# Tuning a minibinder against a fungal GSKIP domain

The target is a GSKIP domain-containing protein from the fungus Dactylonectria macrodidyma. Its binding site spans strands and neighbouring loops, where aliphatic and aromatic side chains lie alongside glutamates and other polar residues.

Target sequence, possibly one domain of the protein: MSPSHYEEAAALQALIKANLRVLHPQQQQQQQQQLEVVTYEHEHKAYACVISLSNDPDYVGVELGILHQGDPGNVQWGVAESLSSLFRKTQQLLGEQMQEQNLIKKQQP

Starting minibinder, 65 residues: PTIAEELVEELTPEERARYEKMDAKDQINMLGRVLRKRVSSREQAIAYLVDVIRVVIAKAEAAAQ

Folding the sequences together gives this model.
């Protein structure tokens, strides 16, 4: 296995988690919000998603899109590609969140 | 049977009727709530939830063809 693909995947997971902390600030009395970036394989394709785990069972589930249909012959490459796609999604959501906040400020003279 | 199938069997008839009309994301969230009530270990809950996600998504993709 190529070490560069492992390093890229780890770096992407860290970047995704950083974006998630901005998207989902912790305000509940639980304080634990545990957003996790997970990957899995199905039929030689790699997938990545964000799950939410907390002490409150009502906050368990999938938060963001799942994706990538990677190279069937190289799951490690597909994992990095699915994480890259997930990272771009989190950046898109951050941009949308900032636009909504700006719209709210403009409507509150 | 898969973990997802076992969790579906734990739904009430009313919950199952709603479950079958949900999209995949909502289905995963419903089963995750059932799963979390049974499993307190964080690592085990992650592993089981990933298996639930895999099964539910595979089913949704097959139905979309």
């Amino acid at each position: 296995m190529s070490p560069s693909h492992y390093e890229e995947a780890a770096a992407l997971q860290a970047l995704i988690k950083a974006n998630l902390r901005v998207l989902h600030p912790q305000q509940q009395q639980q304080q634990q919000q545990q957003l996790e970036v997970v990957t899995y394989e199905h039929e030689h394709k790699a997938y990545a998603c964000v799950i939410s785990l907390s002490n409150d069972p009502d906050y368990v589930g999938v938060e963001l899109g799942i994706l990538h249909q990677g190279d069937p012959g190289n799951v490690q490459w597909g994992v990095a590609e699915s994480l890259s796609s997930l990272f771009r999604k989190t950046q898109q959501l951050l941009g949308e969140q900032m636009q909504e906040q700006n719209l709210i400020k403009k409507q509150q003279p | 049977p898969t973990i997802a199938e076992e969790l579906v069997e734990e739904l009430t008839p009313e919950e199952r009727a709603r479950y079958e009309k949900m999209d995949a994301k909502d289905q995963i969230n419903m089963l995750g709530r059932v799963l979390r009530k049974r499993v307190s270990s964080r690592e085990q809950a992650i592993a089981y939830l990933v298996d639930v996600i895999r099964v539910v998504i595979a089913k949704a993709e097959a139905a979309a063809q």

Initially, binder helix 4 lies against target residues including E36, Y40, I51 and I66, while helix 3 hydrogen-bonds to the target backbone. All structures and binding changes here come from a computer model's assessment of predicted interfaces, and none is measured.

Each candidate mutates the current lead, the best binder so far. Residues belong to the binder unless marked as the target's.

## 1. R36->Q/I57->E

Q: R36 in helix 3 hydrogen-bonds to the backbone of target S54, and I57 in helix 4 rests against target I66. What happens with glutamine and glutamate in their places?

A: Predicted affinity is lower, and the starting design stays. The candidate has no reliable pose, but putting a charge against a hydrophobic target side chain is a plausible cost.

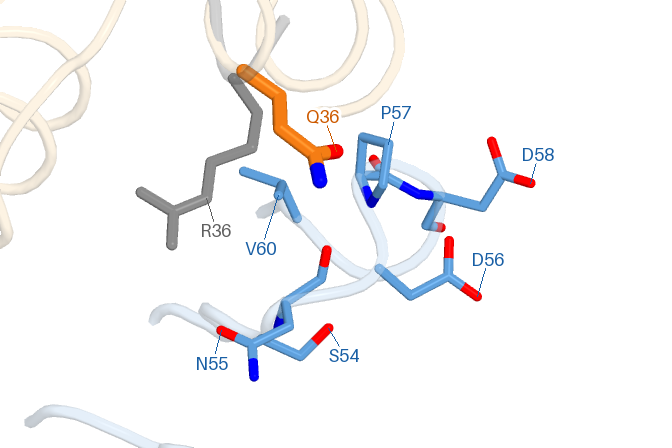
R36->Q near target S54, N55 and D56, with the candidate overlaid on the earlier pose, the old side chain gray, the new one orange and target residues blue. These views use one predicted model apiece and draw its polar contacts as dashes; the description keeps to bonds found in a majority of the models.

## 2. R33->Y/I57->F

Q: R33 in helix 3 has no stable target partner, while I57 meets target I66. How do two aromatic rings fare?

A: This candidate is expected to be a much weaker binder. It cannot be placed with confidence, so the cause is uncertain. Phenylalanine keeps position 57 hydrophobic but may have the wrong shape.

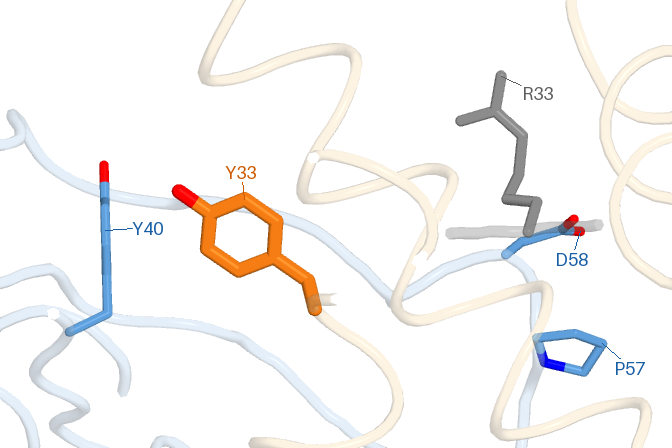
R33->Y with target Y40, P57 and D58, the candidate overlaid on the earlier pose.

## 3. A17->K/K25->I

Q: Neither A17 in helix 2 nor K25 in helix 3 contacts the target consistently. What follows when the first becomes lysine and the second isoleucine?

A: The pair is predicted to boost binding greatly, and this becomes the current lead. K17 has no lasting contact, and I25 only grazes target Q69. Elsewhere, L35 gains target L64, while R42 gains target L53 and a hydrogen bond to the backbone of target Q33. R42, V50 and R54 lose their packing against target Q34, Y40 and H42, respectively.

Such scattered changes suggest that the binder settles differently, perhaps helped by a nonpolar residue at 25, though neither mutation is tested alone.

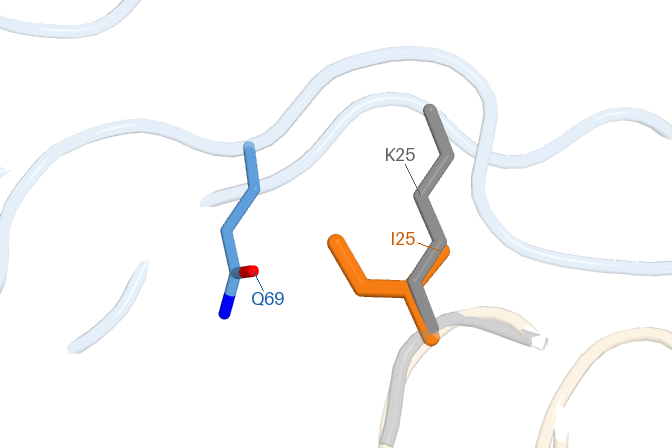
K25->I beside target Q69, with the old binder overlaid on the new pose.

## 4. G32->N/R33->E

Q: In helix 3, G32 lightly touches target L64, and R33 brushes target E63 and L64. What do asparagine and glutamate do here?

A: They bring a large predicted loss, with no dependable pose. Asparagine may need room that glycine does not, and E33 may be repelled by target E63.

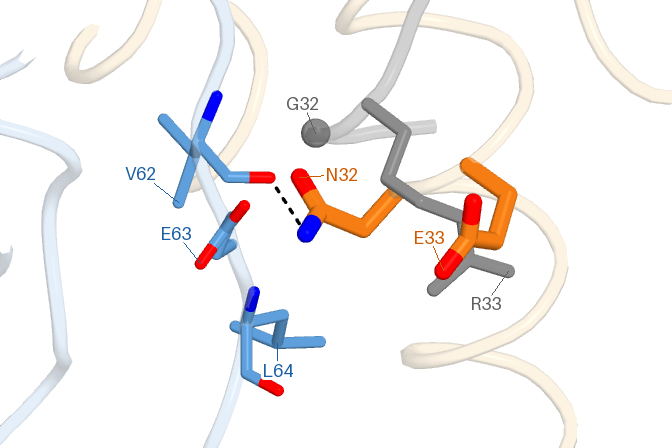
G32->N/R33->E beside target V62, E63 and L64.

## 5. A45->R/I57->S

Q: In helix 4, A45 skims target L53 and L64, and I57 now lies against target Y47. What if both turn polar?

A: Predicted affinity is far lower. R45 just reaches target N55, and S57 scarcely meets target Y40. Helix 3 suffers too: I28 loses its packing and N29 its backbone hydrogen bond with target I66, and L35 leaves target L64. A bulky arginine or the loss of hydrophobic surface at 57 may unseat the binder.

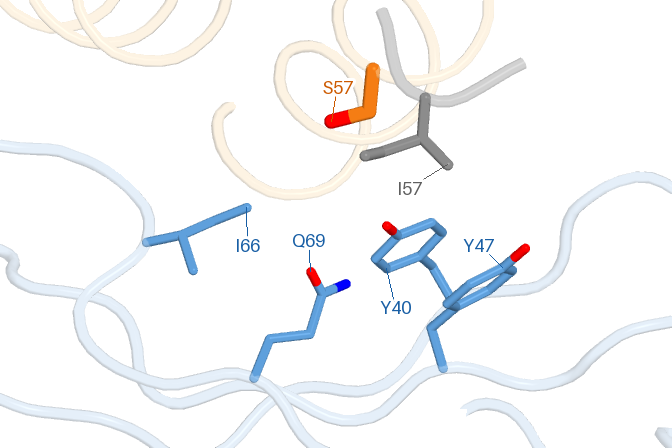
I57->S among target Y40, Y47, I66 and Q69.

## 6. I25->E/V34->P

Q: I25 grazes target Q69, while V34, also in helix 3, has no regular target contact. How does the binder respond to glutamate and proline?

A: The mutations are predicted to diminish binding sharply. E25 lies against target I66, P34 finds no partner, and R42 loses its hydrogen bond to the backbone of target Q33. Proline tends to disrupt helices, and a carboxylate is a poor neighbour for isoleucine, so either could be responsible.

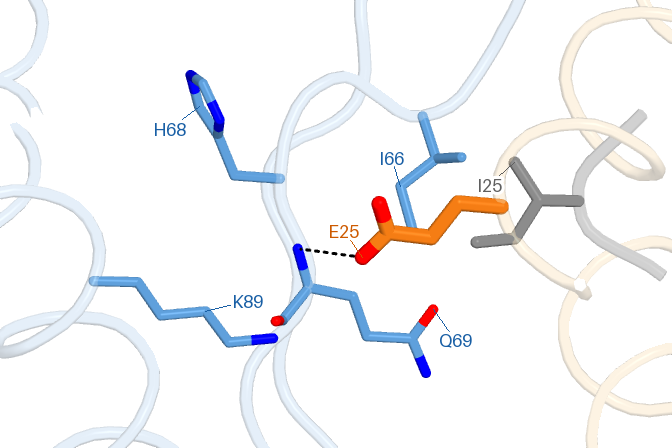
I25->E with target I66, H68, Q69 and K89.

## 7. R33->Y/R54->N

Q: R33 sits at the fringe of target E63 and L64, and R54 in helix 4 leans on target Y40. What comes of replacing both arginines?

A: A much weaker binder is expected, and its placement is uncertain. Asparagine may be too short to cover the target's tyrosine, and removing positive charges may be unhelpful near an acidic site.

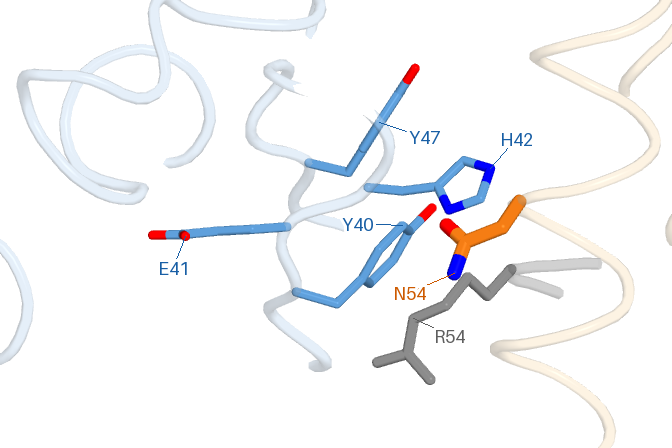
R54->N near target Y40, E41, H42 and Y47.

## 8. I3->L/Q65->M

Q: I3 in helix 1 and Q65 at the binder's C-terminus both lack steady contact with the target. What do leucine and methionine change?

A: Predicted affinity is higher, so both join K17 and I25 in the current lead. Neither new residue holds a target contact, although V50 regains its packing against target Y40. The effect may be indirect, and the contacts do not explain how it arises or which mutation matters.

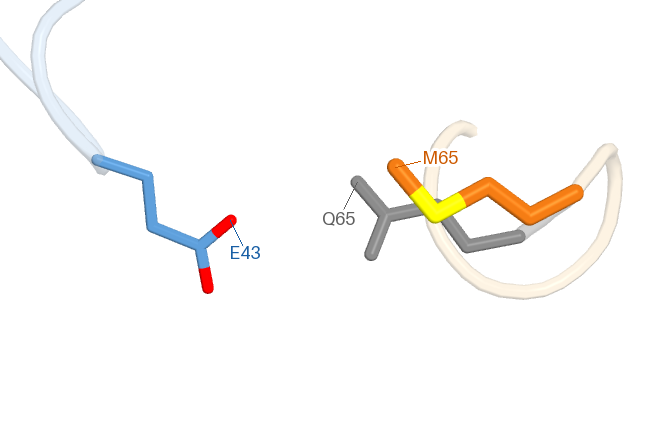
Q65->M shown with target E43.

## 9. I25->E/M30->E

Q: In the current lead, I25 rests on target I66, while M30 in helix 3 has no consistent target partner. What if both become glutamate?

A: The predicted loss is large. E25 still meets target I66 and E30 stays unengaged, but R36 and R42 lose their packing against target L64 and Q33, respectively. Charge at 25 again looks costly, since contact with a hydrocarbon cannot repay the water it displaces. E30 could also disturb the binder's fold.

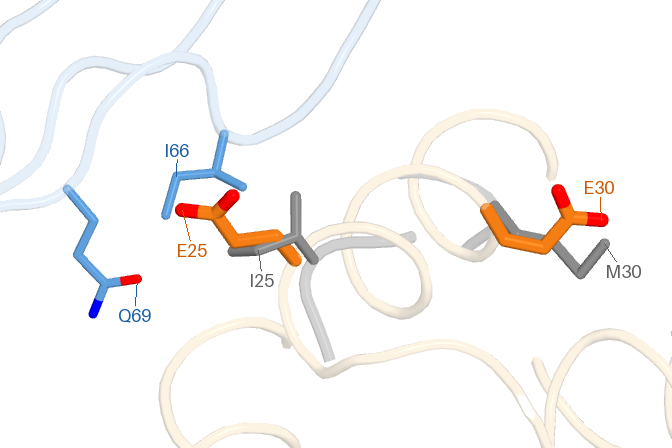
I25->E/M30->E with target I66 and Q69.

## 10. V50->Y/R54->L

Q: On helix 4, V50 contacts target V38 and Y40, and R54 contacts target Y40 and H42. How do tyrosine and leucine compare?

A: They are predicted to diminish binding greatly. Each keeps only target Y40, and I46 loses target I51. R42 trades its contacts with target Q33 for a hydrogen bond to target Q34, and E61 ends up near the like-charged target E43. The larger residue at 50 may push the helix out of position.

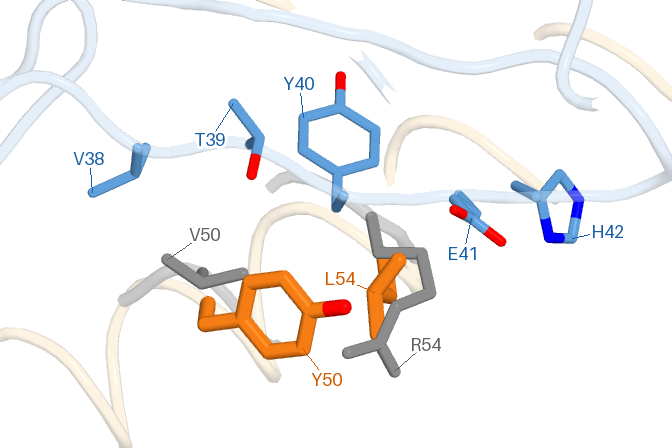
V50->Y/R54->L against target V38, Y40 and H42.

## 11. D23->S/R42->K

Q: D23 lies in a loop without stable target contact. R42 in helix 4 forms a salt bridge with target E36, hydrogen-bonds to the backbone of target Q33, and lies against both of these and target L53. What do serine and lysine bring?

A: The candidate is expected to be a weaker binder. S23 has no partner, and K42 keeps only target L53. Positive charge alone seems insufficient, probably because lysine lacks the reach and the spread of hydrogen-bond donors that arginine offers.

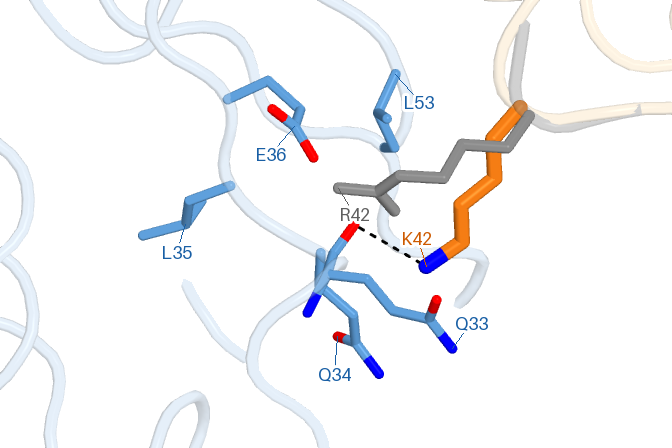
R42->K beside target Q33, E36 and L53.

## 12. L49->F/E61->Y

Q: In helix 4, L49 nestles against target I51, L64 and G65, while E61 both touches and hydrogen-bonds to target Y47. What happens when both become aromatic?

A: Predicted affinity is much lower. F49 keeps the same partners, but Y61 gives up target Y47 and lies against target E43. The missing hydrogen bond may matter, and phenylalanine may fit less comfortably than leucine among the same neighbours.

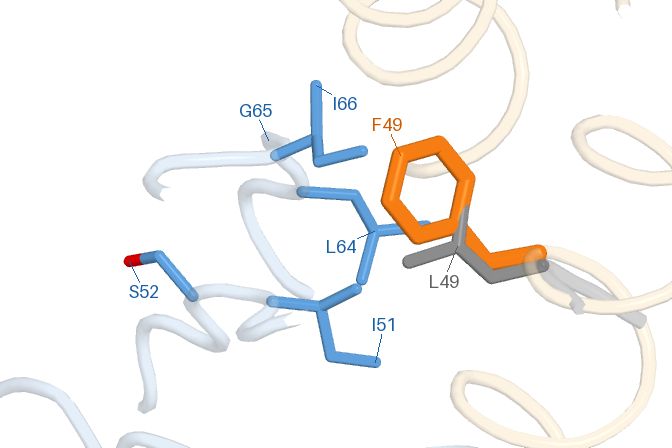
L49->F among target I51, L64 and G65.

## 13. G32->F/E61->Q

Q: G32 makes glancing contact with target L64, and E61 hydrogen-bonds to target Y47. What is the effect of a ring at 32 and an amide at 61?

A: The result is a steep predicted loss, without a trustworthy pose. Glutamine can still form hydrogen bonds, so crowding at 32 seems the likelier cause, though the lost charge may contribute.

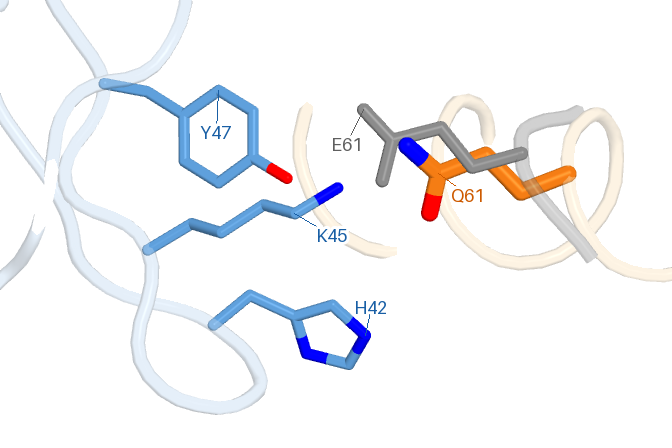
E61->Q near target H42, K45 and Y47, with the candidate overlaid on the earlier pose.

## 14. P13->E/I25->K

Q: P13 in helix 2 makes no lasting target contact, and I25 sits on target I66. What if 13 becomes glutamate while 25 returns to lysine?

A: This is expected to be a far weaker binder. E13 remains unengaged, and K25 moves to target L67, touching it and hydrogen-bonding to its backbone. R42 switches from target Q33 to target Q34. K17 is still present, which supports, without proving, the idea that I25 drives the predicted gain in candidate 3.

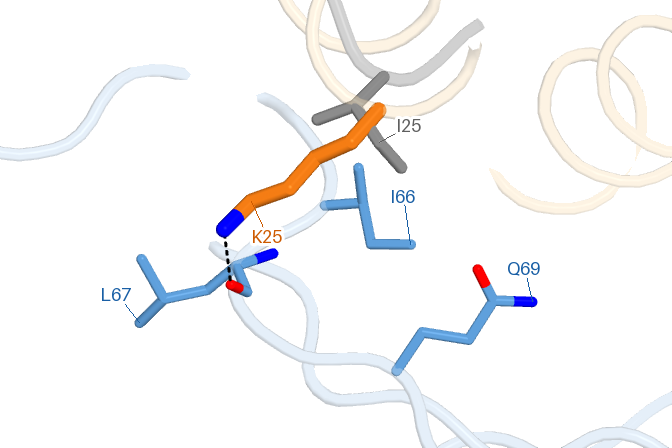
I25->K with target I66, L67 and Q69.

## 15. R42->Y/I53->F

Q: R42 engages target Q33, E36 and L53, and I53 in helix 4 spans target Y40 and I66. How do tyrosine and phenylalanine perform?

A: They are predicted to diminish binding severely, and no convincing pose emerges. Tyrosine cannot supply the salt bridge, and phenylalanine may be too bulky for the space at 53.

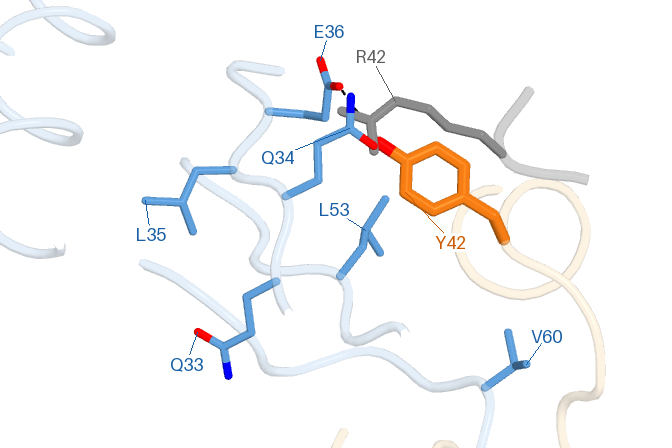
R42->Y near target Q33, E36, L53 and V60.

## 16. R42->M/I53->V

Q: Take the same positions, R42 paired with target E36 and I53 against target Y40 and I66. What about methionine and valine?

A: There is a predicted loss, though a milder one than with the aromatic pair. M42 lies along target Q34, L35, E36 and L53 without arginine's polar bonds, and V53 keeps only target Y40. R36 gains target L53 and V39 gains target L53 and L64, but I46 loses target I51 and L53, and L49 loses target L64. The new packing apparently fails to make up for what is lost.

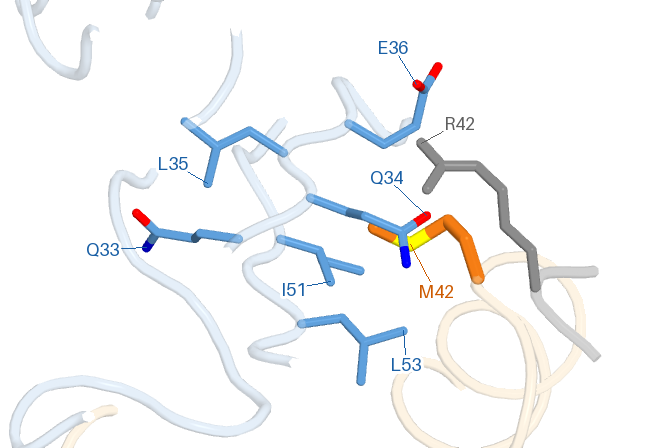
R42->M beside target Q34, L35, E36 and L53.

## 17. I28->A/E61->G

Q: I28 in helix 3 presses on target I66, and E61 engages target Y47. What follows from trimming both?

A: Predicted affinity is far lower, and the binding pose is unresolved. The smaller residues probably give up contacts on both helices, and glycine may also fray the end of helix 4.

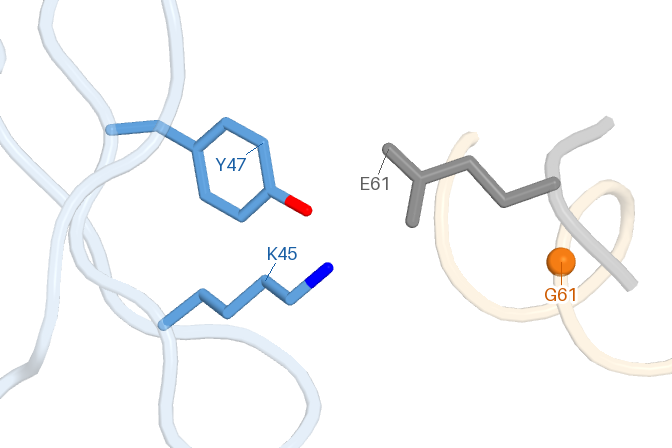
E61->G with target K45 and Y47.

## 18. G32->S/L49->F

Q: G32 lies just within reach of target L64, which L49 contacts along with target I51 and G65. What happens if both grow?

A: A much weaker binder is expected, with no reliable pose to inspect. Crowding around target L64 would fit the other substitutions at these positions, although each comes paired with a second mutation.

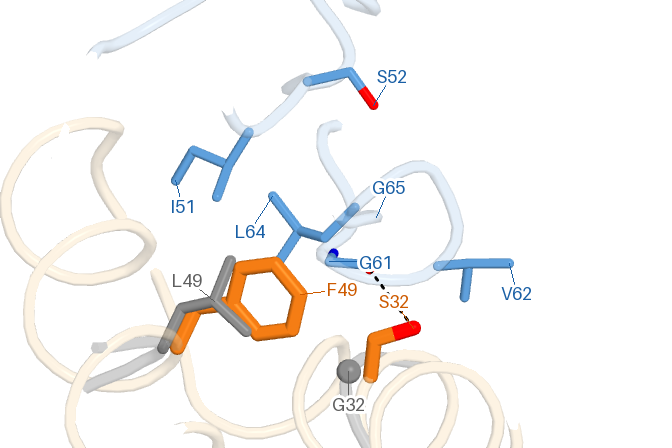
G32->S/L49->F near target I51, V62, L64 and G65.

## 19. R42->V/I53->F

Q: R42 reaches target Q33, E36 and L53, while I53 touches target Y40 and I66. How does valine at 42 combine with phenylalanine at 53?

A: The pair gives a large predicted loss and cannot be placed confidently, so the current lead stands. Valine offers none of arginine's polar bonds. Both candidates with F53 fare worse than the one with V53, hinting at crowding, but they also differ at 42.

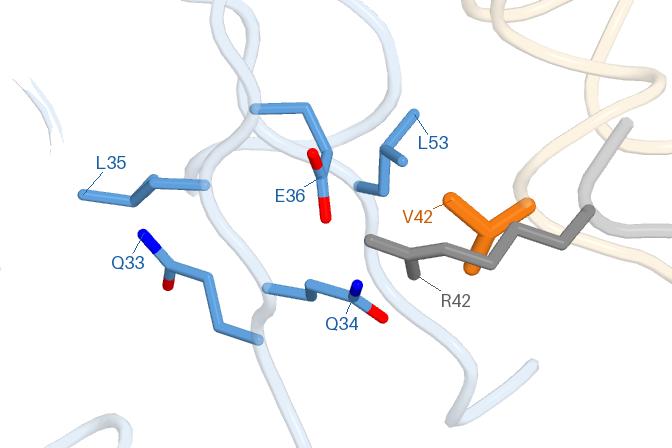
R42->V beside target Q33, E36 and L53.

## What this target wants

The best design is candidate 8, which carries I3->L/A17->K/K25->I/Q65->M and is expected to be a much stronger binder than the start. Its interface is predicted with confidence.

Final sequence: PTLAEELVEELTPEERKRYEKMDAIDQINMLGRVLRKRVSSREQAIAYLVDVIRVVIAKAEAAAM

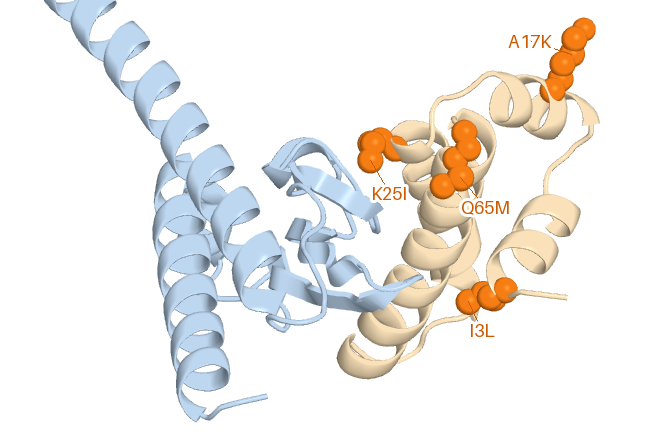
The whole final complex, with the target pale blue, the binder pale orange and side chains that differ from the start as orange spheres.

Because the mutations come in pairs, preferences at single positions are inferences. On helix 4, the predictions favor medium-sized aliphatic side chains: I46 on target I51 and L53, L49 on target I51, L64 and G65, V50 on target V38 and Y40, and I53 on target Y40 and I66. Beyond these, R54 covers target Y40 and H42, and A58 meets target H42. Polar bonds secure both ends, from R42 to target E36 and Q33, and from E61 to target Y47.

On helix 3, they favor hydrophobic I25 and I28 against target I66, with N29 hydrogen-bonding to its backbone. Near target L64, they favor glycine at 32, leucine at 35, and arginine at 36, which also forms a salt bridge with target E63.

The predictions argue against either charge at 25, a side chain at 32, proline within helix 3, aromatic rings at 49, 50 or 53, and replacing R42 or E61, even with close chemical relatives.